Researcher: The target is a polyketide cyclase from unclassified Bacillota.

Target sequence: MKYICESWIDCDRDTVIKLYTDFSLYSRWQPNFASVERFAGEDFQPGFHGVLNFHGDNKVRMEMFVEENHLPDHISCVYQVADVWNRCIDNFEEVDGRTHWLMDVEFRFKEDMTVHGELFQQATQKGMDMFRDFVMESLESPR

Starting nanobody, numbered sequentially rather than by an antibody scheme: DVQLVESGGGLVQPGGSLRLSCAASESISSFYIMAWYRQGPGEQRELVAVIFLVGNTFYADSVKGRFTISRDNAKNMVYLLMSNLRPEDTAVYYCNRNPNGPWGQGTQVTVSS

Here is the predicted structure of the unmutated complex.
């Protein structure tokens, strides 16, 4: 299952990337984000291996790996939970002081999930919209 | 295989509320999605609500603003809170992580004056 999602953020690319690549900020825009456990590598650098914990009391554990980092142009990350493999390639372009964010998404499932393909794309877009809204709030609020 | 058992259905008047439950035989904390489906008389099974692993939710347009899906991974439970029920909500309701089955027995919801 593959698709592309896009977002425009009324913020310079360097600020967007700084906010996007900071795990300490994840609880402010990722619903139900609880913590990150670090096993190898540096945050958002090739060779990183960690676990993102969601639903603190529900104990959801998602493995995260960084494949490549060519920021500010793009970064490639892989996420795994159970039999689900997900790669997201985030592409960033600055146009007239705004950021164009394009995400190339691939999912690999054990089950055939193609009937839900549009839902997965909508879920990705909603996540991008929440990050955009967080960026805009951060620019307007000192804290 | 994971066993999923639906409950909480019943007969309710229009405008009423019900809470459906889905009990799993094993941990749901690794299920990327959990969903509620329904099948009305002579109809195909349709998606009603979805909850993703990280908690984001989606609803069919026909139930948006009236139904709420939630999950409790610690109890291995998924819920569907149904409010302001209408006659067209009459169906057998099923929970599943796999859109292709297998399907449980479901739980009957009947909305009738």
């Amino acid at each position: 299952m593959k698709y592309i999602c896009e977002s425009w953020i009324d913020c310079d690319r360097d600020t967007v990337i700084k906010l996007y690549t900071d795990f300490s900020l994840y609880s402010r825009w990722q619903p139900n984000f609880a913590s990150v456990e670090r096993f190898a590598g540096e945050d958002f650098q090739p060779g990183f291996h960690g676990v993102l914990n969601f639903h603190g009391d529900n104990k959801v554990r998602m493995e995260m790996f960084v494949e490549e980092n060519h920021l500010p142009d793009h970064i490639s990350c892989v996420y795994q939970v159970a039999d689900v493999w997900n790669r997201c390639i985030d592409n960033f372009e600055e146009v007239d002081g705004r950021t164009h964010w394009l995400m190339d998404v691939e999912f690999r499932f054990k089950e055939d999930m193609t009937v839900h393909g549009e839902l997965f794309q909508q879920a990705t877009q909603k996540g991008m919209d929440m990050f955009r809204d967080f960026v805009m709030e951060s620019l307007e609020s000192p804290r | 295989d994971v066993q999923l058992v639906e409950s909480g259905g019943g007969l309710v008047q229009p405008g009423g509320s019900l809470r459906l439950s889905c009990a799993a035989s094993e941990s749901i904390s690794s299920f990327y999605i959990m969903a509620w489906y329904r099948q009305g008389p002579g109809e195909q099974r349709e998606l009603v609500a979805v909850i993703f692993l990280v908690g984001n939710t989606f609803y069919a347009d026909s139930v948006k603003g009236r139904f709420t899906i939630s999950r409790d991974n610690a109890k291995n439970m998924v819920y569907l809170l149904m409010s302001n029920l209408r006659p067209e909500d009459t169906a057998v309701y099923y929970c599943n992580r796999n859109p292709n089955g297998p399907w449980g027995q479901g739980t009957q919801v009947t909305v009738s004056s």

Modeller: All structures and binding changes here are computed predictions, not laboratory measurements.

Researcher: Is the Y32F, N98I mutant worse at binding the target than the starting nanobody, our template?

Modeller: Yes, it is predicted to be far worse. In CDR1, F32 keeps the tyrosine's contacts with target V81, V84, F107 and F120 and adds F109. In CDR3, residue 98 moves from target E111 to M113 and H116. Binder R97 loses its salt bridge to E111, binder Y37 its hydrogen bond to H116, and binder L53 its contact with V81. Those losses may explain the drop, but neither mutation can be blamed alone.

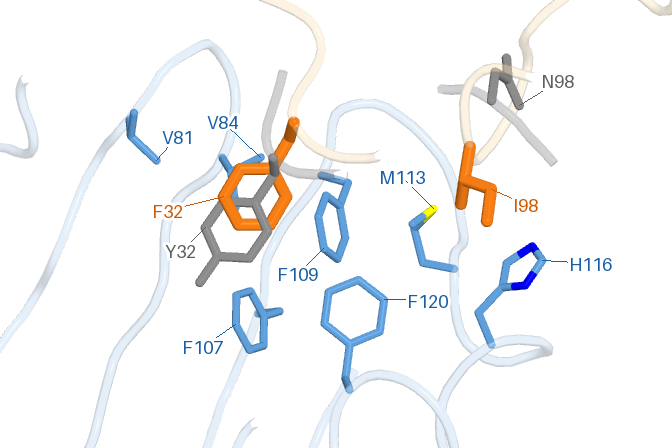
Y32F and N98I beside target V84, F109, M113 and H116, with old side chains gray, new ones orange and target residues blue. In every panel, a dashed line is a polar contact in that particular model; the discussion ignores those that don't recur across predictions.

Researcher: Tighter or looser binding after Y32V?

Modeller: Neither, really, in the prediction, so the template stays. Valine no longer reaches target V81 or F107 but still rests against V84 and F120. Binder V54 trades a backbone hydrogen bond to target N32 for contact with V60. An aromatic ring at position 32 seems dispensable here.

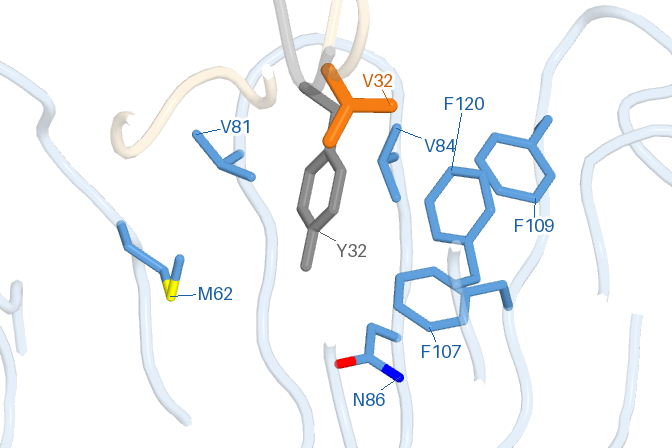
Y32V among target V81, V84, F107 and F120.

Researcher: Evaluate N56D: better binder, worse binder, or equivalent?

Modeller: A better binder, as modelled. The CDR2 asparagine only grazes target A123, whereas aspartate forms a salt bridge with K126 on a target helix. Adding a complementary charge with little change in size probably explains the gain, despite binder L47 losing contact with target L119. This mutant becomes the template.

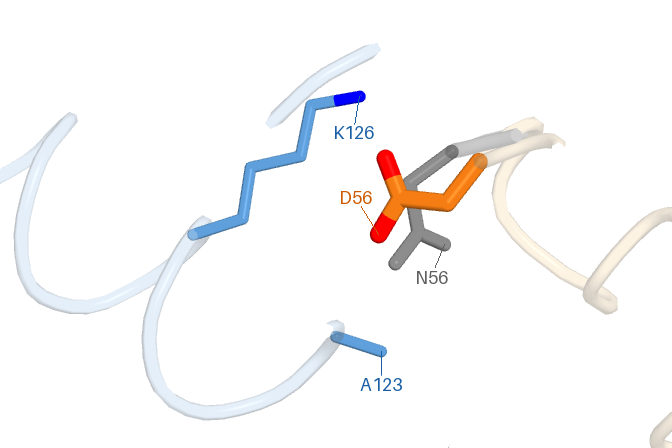
N56D with target A123 and K126.

Researcher: Is the Y32G mutant worse at binding than this new template?

Modeller: Yes, predicted binding is much worse. Tyrosine lies against target V84, F107 and F120, while glycine hardly reaches V84. Binder N100 also loses its hydrogen bond to the backbone of target D112. Removing the side chain likely leaves the hydrophobic patch uncovered and may make CDR1 floppier.

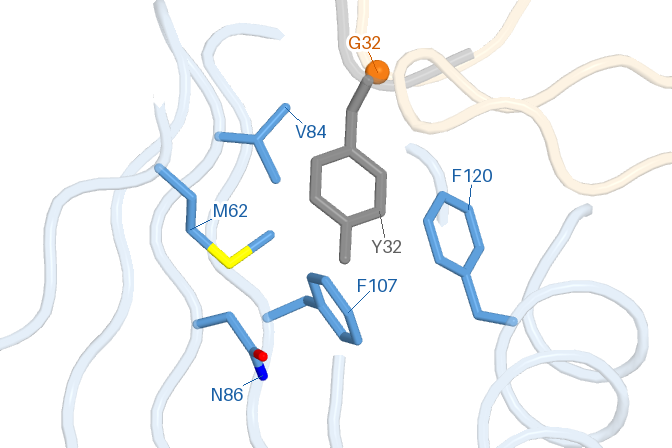
Y32G facing target V84, F107 and F120.

Researcher: Does L53D tighten or loosen binding?

Modeller: It loosens predicted binding greatly. In CDR2, L53 sits against V60 and V81 on the target's strands. The mutant cannot be placed reliably on the target, so its contacts are unknown. A plausible cause is the cost of burying a carboxylate against valines, which offer it no polar partner.

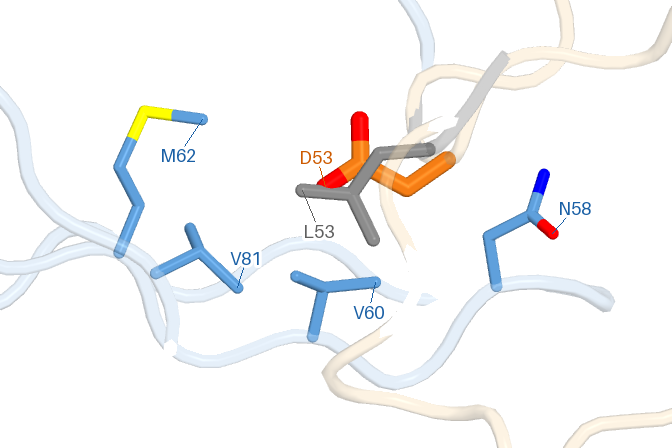
L53D, laid onto the template's pose, near target V60, M62 and V81.

Researcher: How does S30W rate: better, worse or equivalent?

Modeller: Equivalent, by the prediction. This CDR1 serine just brushes target A82. With tryptophan, the backbone hydrogen-bonds to the backbone of target D83, while binder I33 loses contact with target M113. The large ring itself finds no steady packing, which may be why it adds nothing. The template keeps S30.

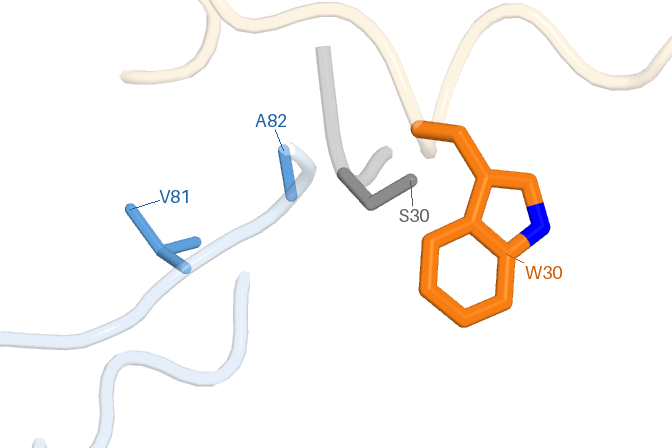
S30W next to target V81 and A82.

Researcher: Is the D56I, F58L mutant a worse binder than the template?

Modeller: No, it is predicted to be better, and both CDR2 mutations carry forward. I56 gives up the salt bridge to target K126 and leans on A123. L58 meets target L119, Q122 and A123, as phenylalanine does. Binder T57 gains a backbone hydrogen bond to K126, and binder I33 and L47 pick up L119, although some contacts with target M113 and H116 disappear. A snugger fit along the helix may outweigh the lost charge pair, but the credit cannot be divided between the mutations.

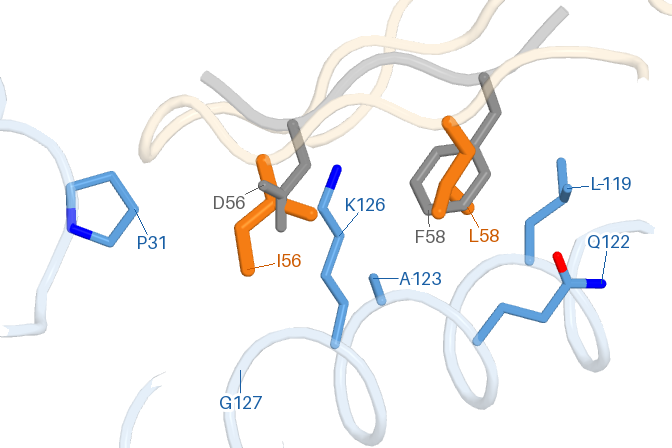
D56I and F58L along target L119, Q122, A123 and K126.

Researcher: Tighter or looser with I56F?

Modeller: Looser, as computed. The ring contacts target M130 in place of A123, and binder I33 comes away from target L119. Phenylalanine may be too bulky to settle where isoleucine does, and the template retains I56.

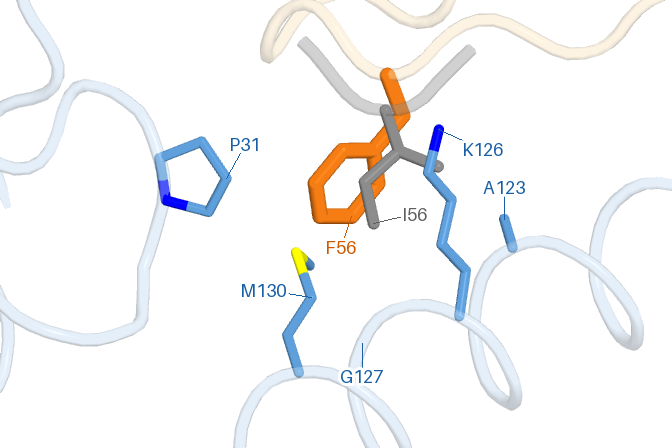
I56F near target A123, K126 and M130.

Researcher: Evaluate V54L: better, worse or equivalent?

Modeller: Better in the prediction, and it joins the template. Valine at this CDR2 position touches the target's F54. Leucine keeps that contact, extends to target M62 and makes a backbone hydrogen bond to target N32. Binder I56 also gains contact with target K126, while framework N73 lets go of target N58. The longer side chain probably fills this hydrophobic site more completely.

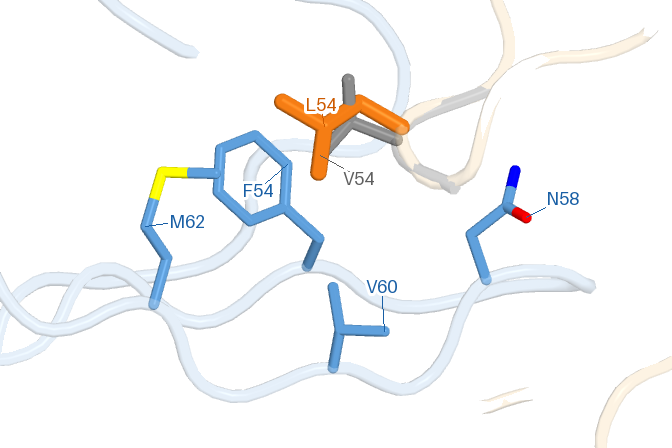
V54L with target F54, V60 and M62.

Researcher: Does the Y32L mutant bind worse than the updated template?

Modeller: Yes, it is expected to. Leucine keeps target F107 and F120 and adds F109, but leaves V81 and V84. The tolerated valine holds on to V84, whereas leucine and glycine do not pack against it, so that contact may matter more than size. The templates differ, though, which makes this tentative.

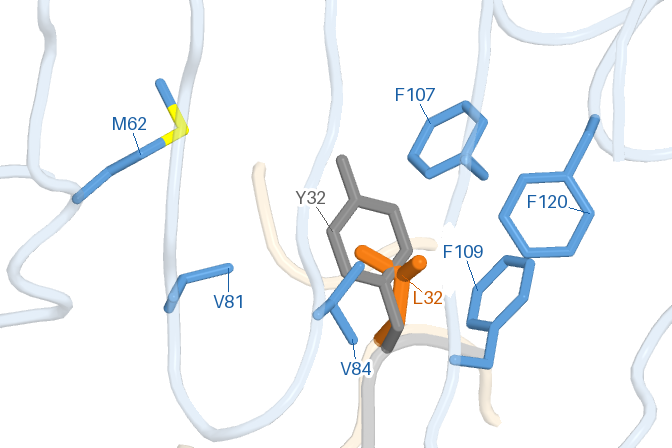
Y32L among target V81, V84, F107, F109 and F120.

Researcher: Tighter or looser binding after L53M with R97D?

Modeller: Looser, according to the prediction. M53 preserves leucine's contacts with target V60 and V81 and adds a backbone hydrogen bond to H55. In CDR3, D97 only skims target M113, losing arginine's salt bridge to E111 and backbone hydrogen bond to H116. Reversing the charge near a glutamate is the likelier cause, although neither mutation appears alone.

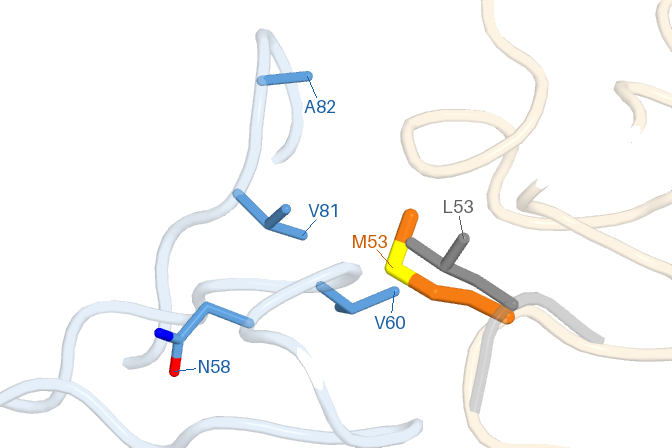
L53M beside target V60 and V81.

Researcher: Is L58Y a better binder, a worse one, or equivalent?

Modeller: A far worse one, as modelled. Tyrosine keeps leucine's contacts with target L119 and Q122, adds A123, and hydrogen-bonds to the backbone of Q122 and A123. Elsewhere, binder V50 loses target L119, and target H116 swaps a hydrogen bond with binder R97 for one with Y37. These contacts do not explain so large a drop, a reminder that extra hydrogen bonds need not improve a design.

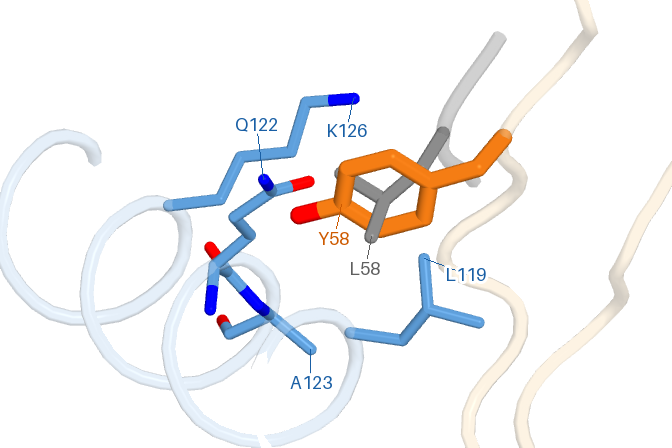
L58Y against target L119, Q122 and A123.

Researcher: Is the L53K, L54F mutant worse than the template?

Modeller: Yes, its computed binding is much weaker. K53 still lies on target V60 and V81. The binder's new F54 touches target F54, V60, M62 and V81 but loses leucine's backbone hydrogen bond to target N32, and binder Y32 loses V81. A charge on a nonpolar surface, crowding by the ring, or both could be responsible.

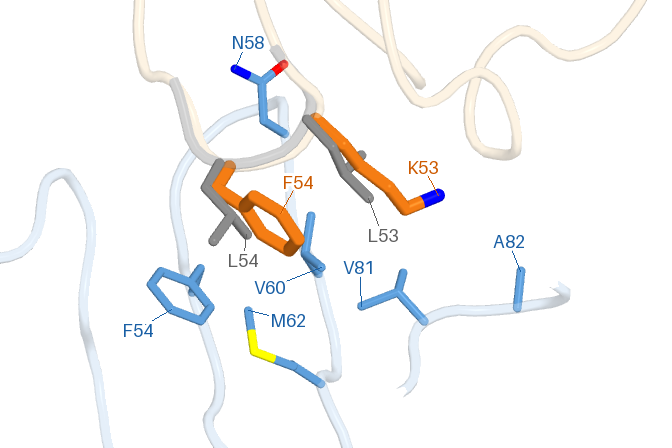
L53K and L54F with target F54, V60, M62 and V81.

Researcher: Tighter or looser after F52D?

Modeller: Far looser, the prediction says. In CDR2, F52 spans target L119, F120 and A123, whereas aspartate makes no lasting contact. Binder I33 and R97 also lose their hold on target H116, although binder Y37 engages it. A short, charged side chain presumably cannot replace a ring on this hydrophobic helix face.

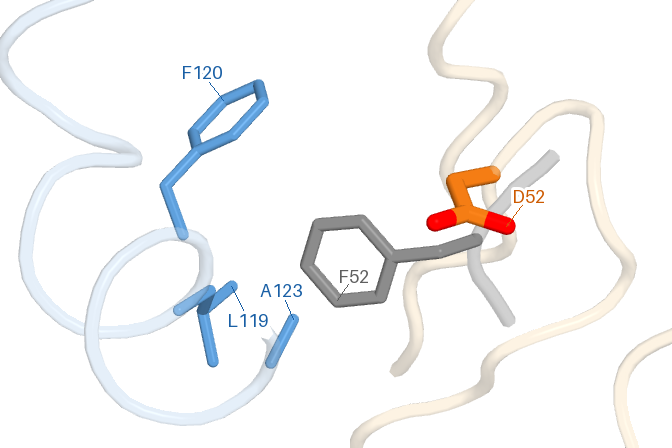
F52D facing target L119, F120 and A123.

Researcher: Evaluate G55S with T57A: better, worse or equivalent?

Modeller: Worse, as predicted. In CDR2, G55 makes only glancing contact with target N32. Serine hydrogen-bonds to it, but binder L54 loses its own backbone bond to that residue, and binder Y32 loses target V81. A57 keeps threonine's backbone hydrogen bond to target K126. The loop may need glycine's flexibility or threonine's branched side chain; this pair cannot tell us which.

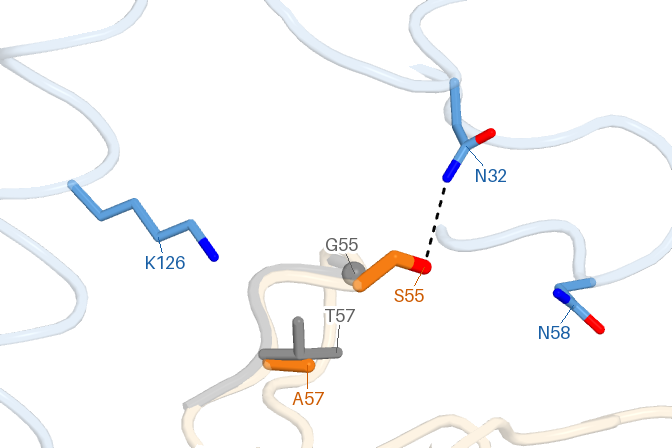
G55S and T57A near target N32, N58 and K126.

Researcher: Which design is best overall?

Modeller: The one carrying V54L, N56I and F58L, with position 56 reached by way of aspartate. It is predicted to bind far better than the starting nanobody, and its interface is modelled with confidence.

Its sequence: DVQLVESGGGLVQPGGSLRLSCAASESISSFYIMAWYRQGPGEQRELVAVIFLLGITLYADSVKGRFTISRDNAKNMVYLLMSNLRPEDTAVYYCNRNPNGPWGQGTQVTVSS

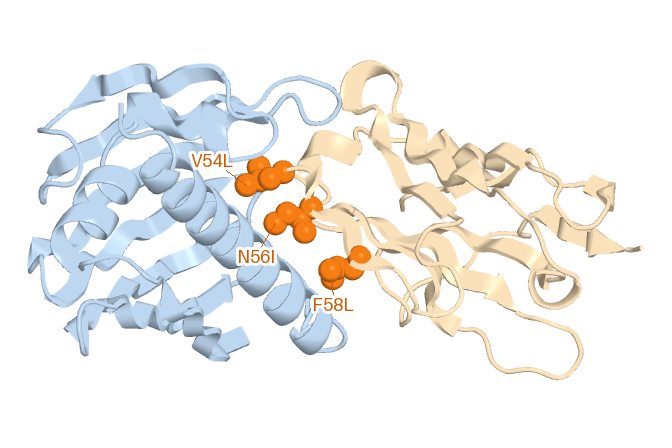
The whole final complex, with the target pale blue, the binder pale orange and the V54L, N56I and F58L side chains as orange spheres.

Researcher: What does this target want from a binder?

Modeller: The predictions favor a largely hydrophobic CDR2. Binder F52 covers target L119, F120 and A123, while the aliphatic I56 and L58 lie along the same helix. Aspartate at 56 also improves on asparagine, apparently by pairing with target K126. On the strands, binder L53 covers target V60 and V81, and leucine does better than valine at 54, reaching target F54 and M62.

Outside CDR2, they favor a side chain at binder position 32 that covers target V84 and F120, as tyrosine and valine do. Binder R97 is probably worth keeping opposite target E111, though that evidence comes only from double mutants.

They argue against aspartate at binder positions 52 and 53, glycine or leucine at 32, phenylalanine at 56 and tyrosine at 58. Overall, they favor nonpolar side chains sized to each patch, with charges reserved for places where the target offers an opposite one.